The target is a Streptomyces killer toxin-like beta/gamma crystallin domain-containing protein from Nonomuraea.

Target sequence: MRKRSATLAAAAFALGFTGLTATPALAIDNVVCRDGAGFTEIHNEKRHCFANAGSADVYIADVYKINAGNNNITIIYGEYPNQNHNFKSIQINKWGEETFNPRIFVQDVIIK

Starting nanobody binder, numbered sequentially along the chain: EVQLVESGGGLVQAGGSLRLSCVASGIEFGLLVMAWYRQPPGNERDWVATIRRGRLYYADSVKGRFTVSRDNAKNTLYLQMNSLEPEDTATYYCWDLIDNIWGQGTLVTVSS

All structures and binding changes here are computed predictions, not measurements.

## Design 1

What is the predicted outcome of L to I at position 32, R to K at 53 and Y to I at 57 in the binder?

Complex formation is predicted to be disfavoured, so the start remains the baseline, replaced only when outperformed. K53 keeps the arginine's links to target S55, D57 and D108, and I57 still meets target N84. I32 loses just a faint touch on target S55, so the contacts hardly explain the decline.

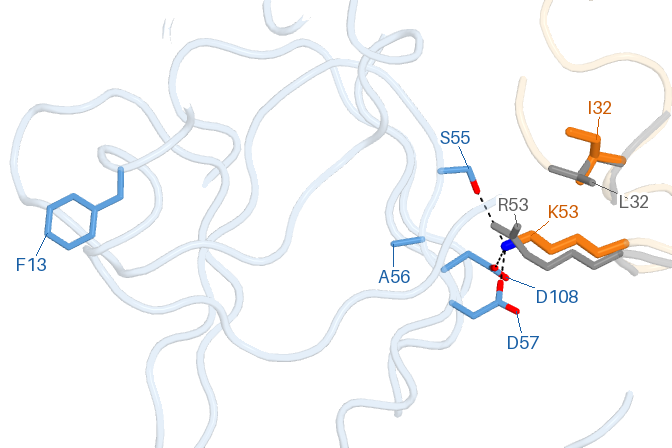
R to K at 53 and L to I at 32 near target S55, D57 and D108, with old side chains gray, new ones orange and target residues blue. Dashes in these pictures mark polar contacts in a single prediction; only those that persist from model to model count as bonds in the text.

## Design 2

Could R to L at position 53 and R to Y at 55 cost the binder some grip?

Yes, the predicted grip loosens. L53 still lies against target D57, but its hydrocarbon side chain cannot keep the hydrogen bond to target S55 or the salt bridge to D108. Y55 only grazes D57.

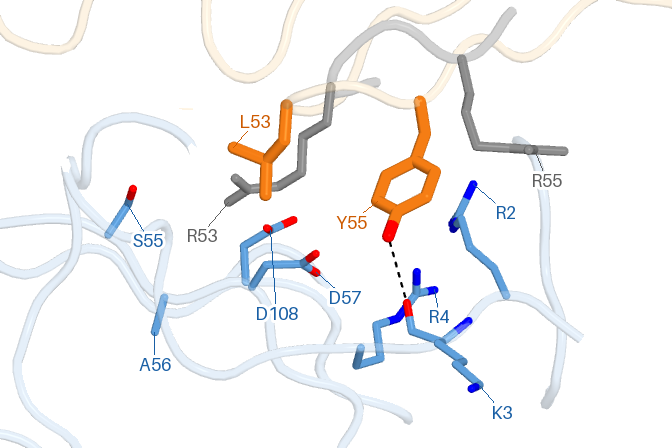
R to L at 53 and R to Y at 55, with target S55, D57 and D108.

## Design 3

Is binding enhanced by F to I at position 29 and N to Q at 100?

No, it is predicted to diminish. Q100 gains hydrogen bonds to target S89, but I29 leaves the phenyl ring's seat on target G54 and I110, and the binder shifts. Isoleucine may lack the necessary reach.

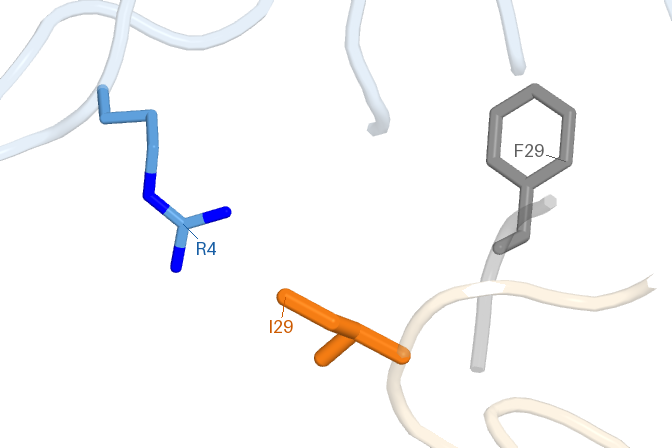
F to I at 29 with target R4, the old binder overlaid on the new pose.

## Design 4

Do Y to N at position 57, L to I at 97 and D to N at 99 weaken or strengthen the association?

They weaken it in the model. Neutral N99 loses the aspartate's salt bridge to target K112 and backbone hydrogen bond to Q91. I97 keeps target F87 but releases I76, while N57 stays against target N84.

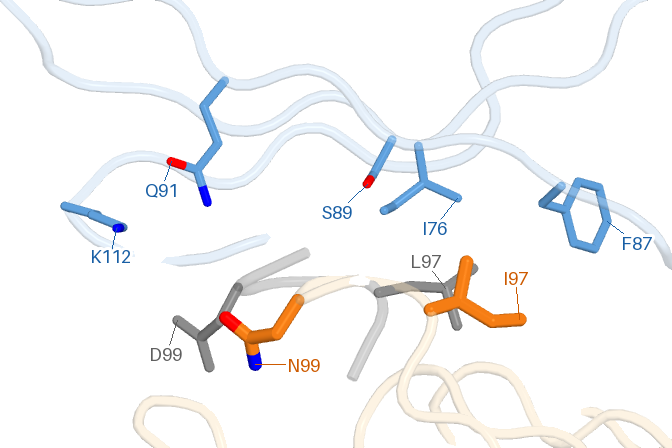
L to I at 97 and D to N at 99, with target I76, F87, Q91 and K112.

## Design 5

How should R to Y at position 55 and Y to R at 57 affect complex formation?

It is predicted to be disfavoured. Binder position 55 has no lasting contact either way, and R57 trades the ring's packing against target N84 for a hydrogen bond. Ring packing may be worth more here.

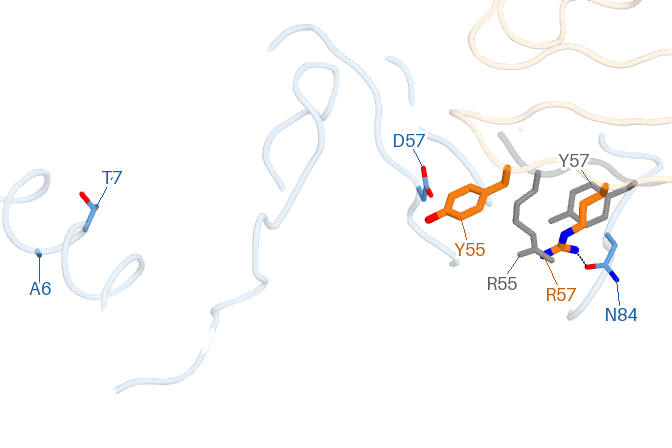
Y to R at 57 and R to Y at 55, with target D57 and N84.

## Design 6

Could I to F at position 98 and N to A at 100 loosen the binder's hold?

Yes, the predicted hold is far looser. Binder I98 had rested against target I110 with its backbone bonded to T74, and N100 against target S89. The ring may be too bulky, but no reliable arrangement emerges to show this.

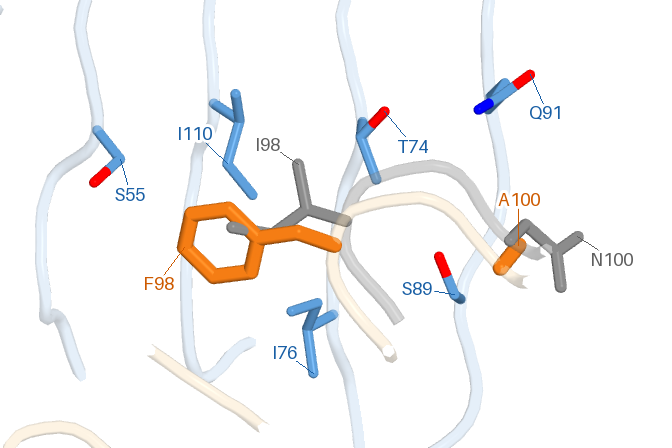
I to F at 98 and N to A at 100, with target T74, S89 and I110.

## Design 7

Is binding enhanced by W to Y at position 95 and L to V at 97?

No, predicted binding is essentially unaltered, and the baseline stands. The smaller V97 retains leucine's hydrophobic contacts with target I76 and F87 and its backbone bond to S89. Binder position 95 stays marginal, although D99 loses its salt bridge to target K112.

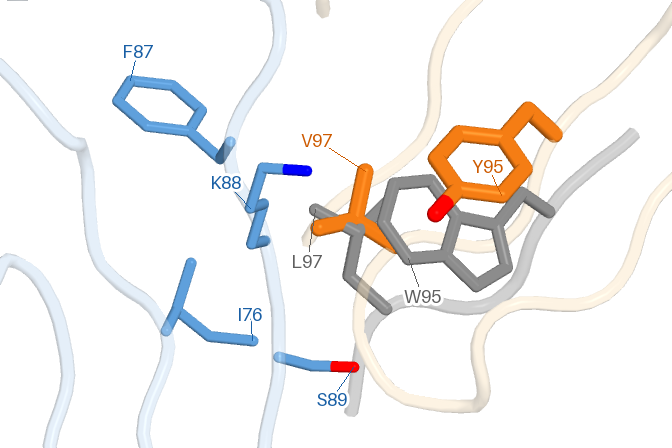
L to V at 97 and W to Y at 95, with target I76, F87 and S89.

## Design 8

Do L to T at position 56, I to V at 98 and N to P at 100 weaken or strengthen the association?

They are predicted to strengthen it, and this becomes the baseline. V98 preserves the contacts with target T74 and I110, while binder position 56 remains off the interface. P100 rests against target Q91, where N100 met S89. Proline may stiffen the CDR3 loop, though no mutation is isolated.

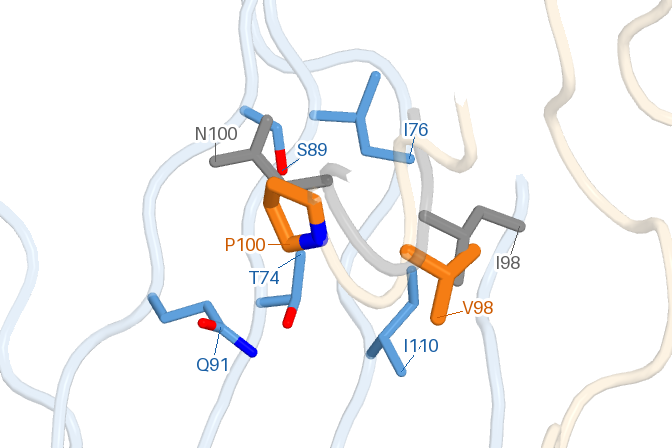
I to V at 98 and N to P at 100, with target T74, S89, Q91 and I110.

## Design 9

What do R to Y at position 53 and V to Y at 98 do to complex formation?

It is predicted to be strongly disfavoured. Y53 reduces the salt bridge with target D108 to a hydrogen bond and loses target S55 and A56. Y98 adds contacts with target S55 and I76, yet these apparently cannot offset the lost charge or added bulk.

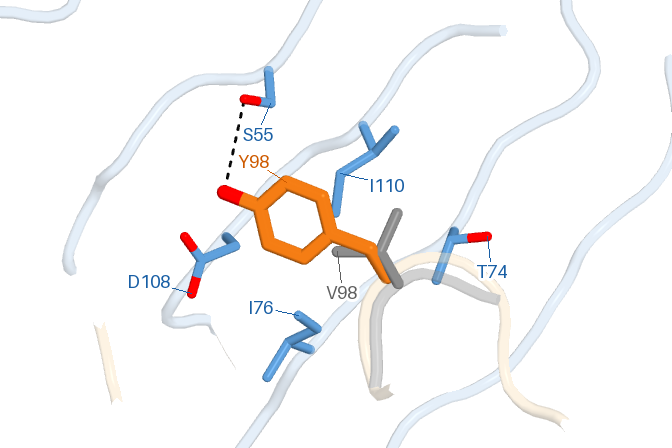
V to Y at 98, with target S55, T74, I76 and I110.

## Design 10

Could F to T at position 29, T to D at 50 and R to F at 52 cost the binder grip?

Yes, the predicted grip loosens greatly, and the binder cannot be placed with confidence. The mutations remove the ring covering target G54, S55, I110 and K112, and the charge paired with target D57 and D108. Binder T50 had only brushed target N86.

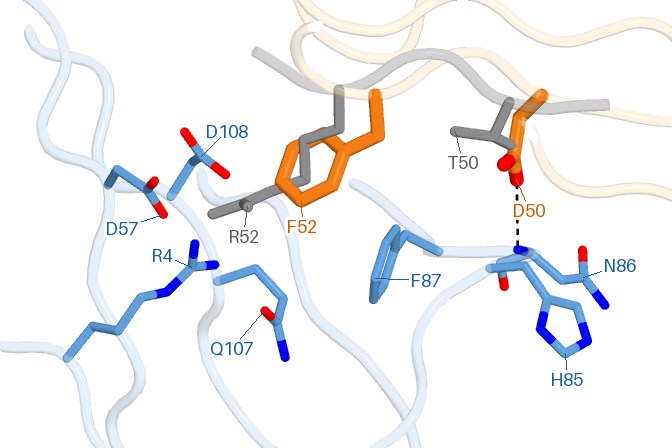
R to F at 52 and T to D at 50, with target D57, N86 and D108.

## Design 11

Is binding enhanced by E to N at position 28, T to Q at 50 and V to E at 98?

No, the model has it greatly diminished. Q50 gains contacts with target H85, N86 and F87, and N28 stays uninvolved. However, the binder shifts and its F29 leaves target G54, S55 and I110. E98 keeps valine's contacts, but its charge probably suits hydrophobic I110 poorly.

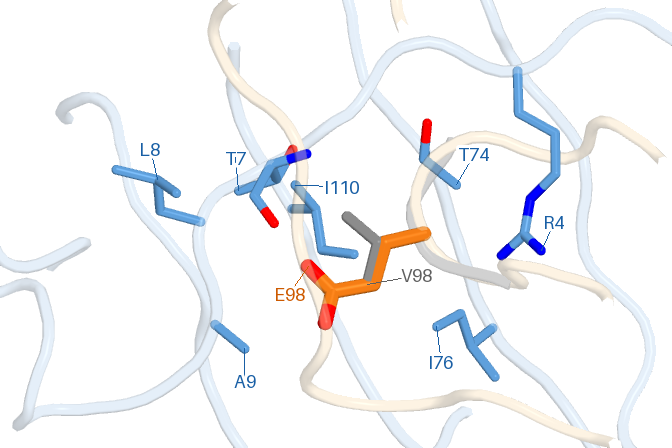
V to E at 98 with target T74, I76 and I110, the old binder overlaid on the new pose.

## Design 12

Do G to D at position 54 and V to I at 98 weaken or strengthen the association?

They strengthen the modelled association, giving a new baseline. The restored I98 keeps target T74 and I110 and adds a backbone hydrogen bond to K112. Binder D54 makes no lasting contact, but nearby Y57 gains target F87 while R55 loses a salt bridge to target D57. Either mutation could be responsible.

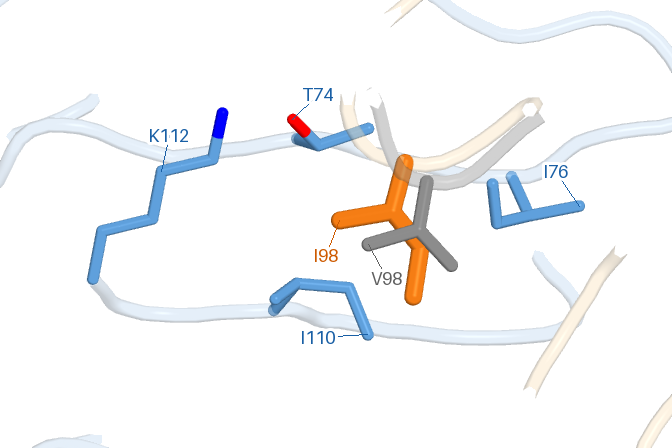
V to I at 98, with target T74, I76, I110 and K112.

## Design 13

What outcome is expected from R to F at position 52 and P to Y at 100?

Complex formation is predicted to be strongly disfavoured. F52 lies against target I76, F87, Q107 and D108 but cannot form arginine's salt bridges to D57 and D108, the likely cost. Y100 meets target Q91 as proline did.

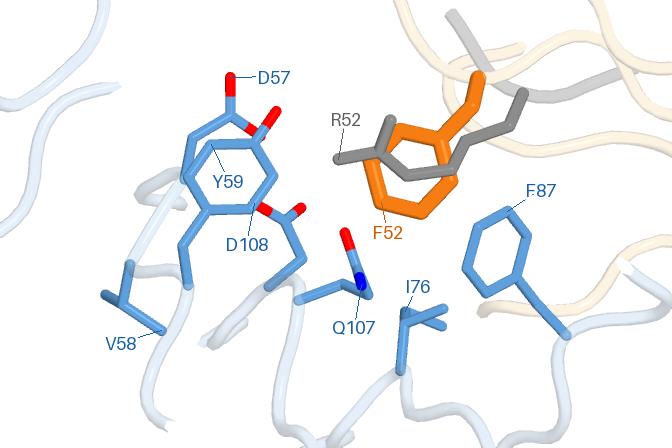
R to F at 52, with target D57, F87, Q107 and D108.

## Design 14

Could R to D at position 53 and Y to G at 57 reduce the binder's grip?

Yes, the predicted grip loosens. With its charge reversed, D53 abandons the acidic target D57 and D108 and pairs with target R2 and R4. G57 has no ring to set against target H85 and F87.

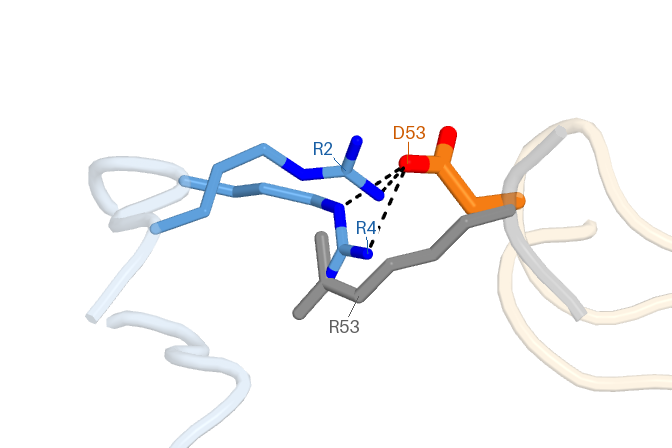
R to D at 53 with target R2 and R4, the old binder overlaid on the new pose.

## Design 15

Is binding enhanced by F to K at position 29 and D to E at 99?

No, predicted binding falls sharply. K29 holds none of the ring's contacts with target G54, S55, I110 and K112. E99 stays acidic yet loses the K112 salt bridge and only skims target Q91, suggesting that length matters as well as charge.

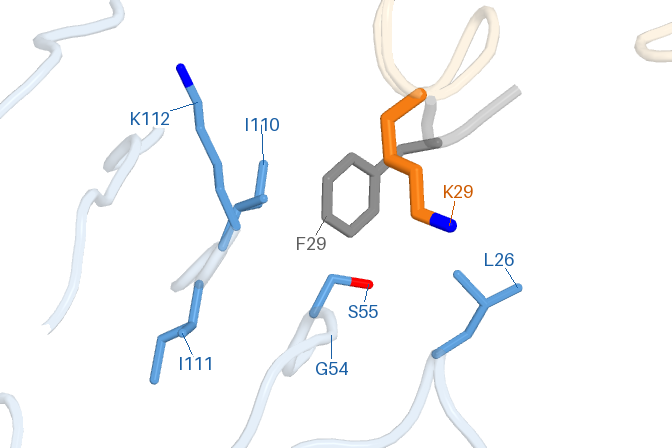
F to K at 29, with target G54, S55, I110 and K112.

## Design 16

Do R to K at position 52 and P to A at 100 weaken or strengthen the association?

They are predicted to do neither, and the baseline stands. K52 loses target Q107 but keeps F87 and the salt bridges to D57 and D108, so positive charge seems the main requirement. A100 retains only a light touch on target Q91.

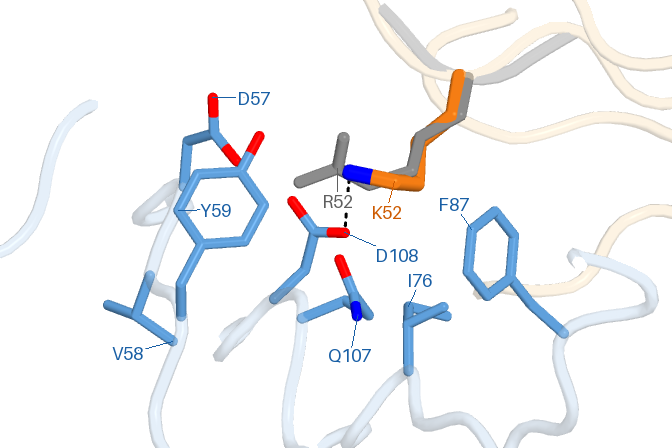
R to K at 52, with target D57, F87, Q107 and D108.

## Design 17

How should F to N at position 29, R to N at 52 and L to M at 97 affect complex formation?

It is predicted to be heavily disfavoured. N29 only brushes target I110, and N52 replaces the salt bridges with a hydrogen bond to target D108. M97 keeps leucine's contacts, so the asparagines are the likelier cause.

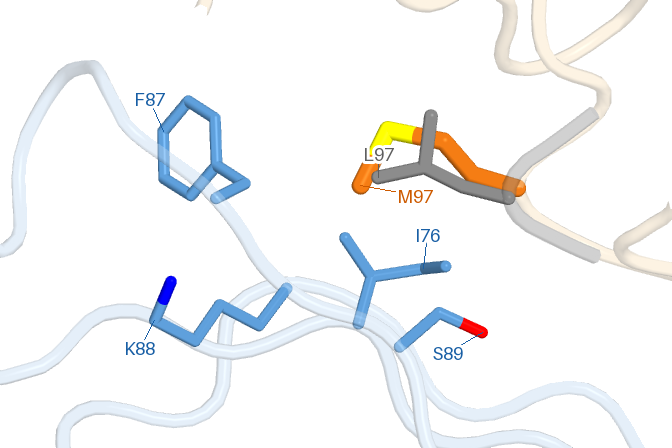
L to M at 97, with target I76, F87, K88 and S89.

## Design 18

Could F to I at position 29, Y to I at 57 and L to I at 97 cost the binder grip?

Yes, the predicted loss is large, and no dependable placement is found. Although hydrophobic, isoleucine may be the wrong shape to replace binder F29 against target I110, Y57 against H85 and F87, or L97 against I76 and F87.

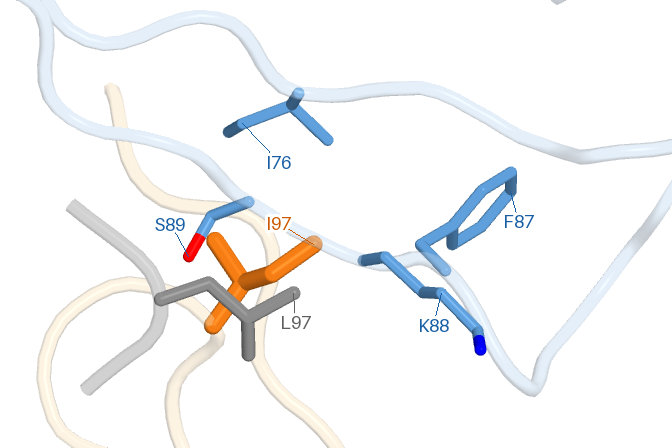
L to I at 97, with target I76, F87, K88 and S89.

## Design 19

Is binding enhanced by L to N at position 32 and R to P at 53?

No, it is predicted to diminish greatly. P53 can neither donate a hydrogen bond to target S55 nor pair with D108, and N32 loses a faint contact with S55. The binder shifts, taking its F29 away from target G54, S55 and I110.

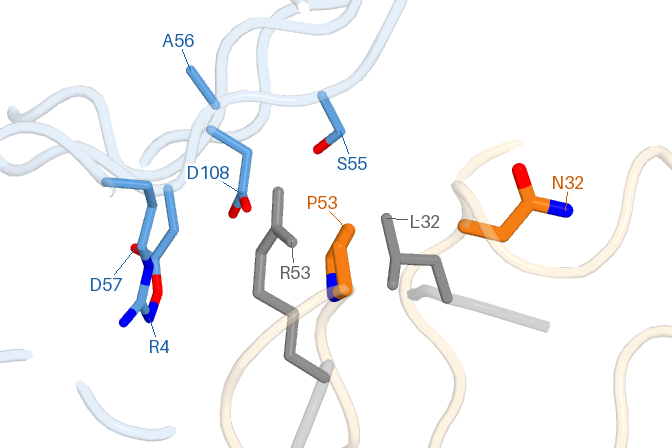
R to P at 53 and L to N at 32, with target S55, D57 and D108.

## What the target wants

Design 12 is the overall best, predicted to bind far better than the start through a confidently modelled interface. It carries G to D at position 54, L to T at 56 and N to P at 100.

Final sequence: EVQLVESGGGLVQAGGSLRLSCVASGIEFGLLVMAWYRQPPGNERDWVATIRRDRTYYADSVKGRFTVSRDNAKNTLYLQMNSLEPEDTATYYCWDLIDPIWGQGTLVTVSS

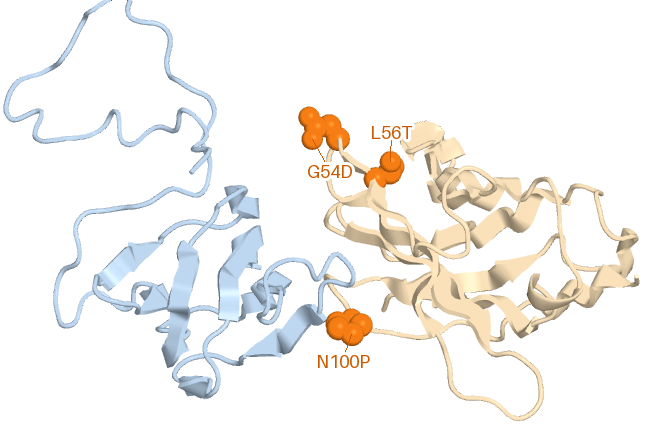
The final complex, with the target pale blue, the binder pale orange and side chains that differ from the start as orange spheres.

The predictions favor positive charge at binder positions 52 and 53, facing target D57 and D108. Lysine appears acceptable at 52, while arginine is the safer choice at 53. They also favor aromatic rings, with binder F29 over target G54, S55, I110 and K112, and binder Y57 against target H85 and F87.

In CDR3, the predictions favor leucine at 97 against target I76 and F87, with valine tolerated, and isoleucine or valine at 98 against I110. The backbone at these positions bonds to target S89 and T74. Aspartate suits 99, facing target Q91 and K112, and proline or perhaps alanine suits 100. Binder V33, Y37 and W47 also touch the target but are untested.

Since mutations always come in groups, these preferences are inferences. The predictions argue against removing the charge at 52 or 53, losing the ring at 29 or 57, and placing a bulky or charged side chain at 98, even when new contacts appear in exchange.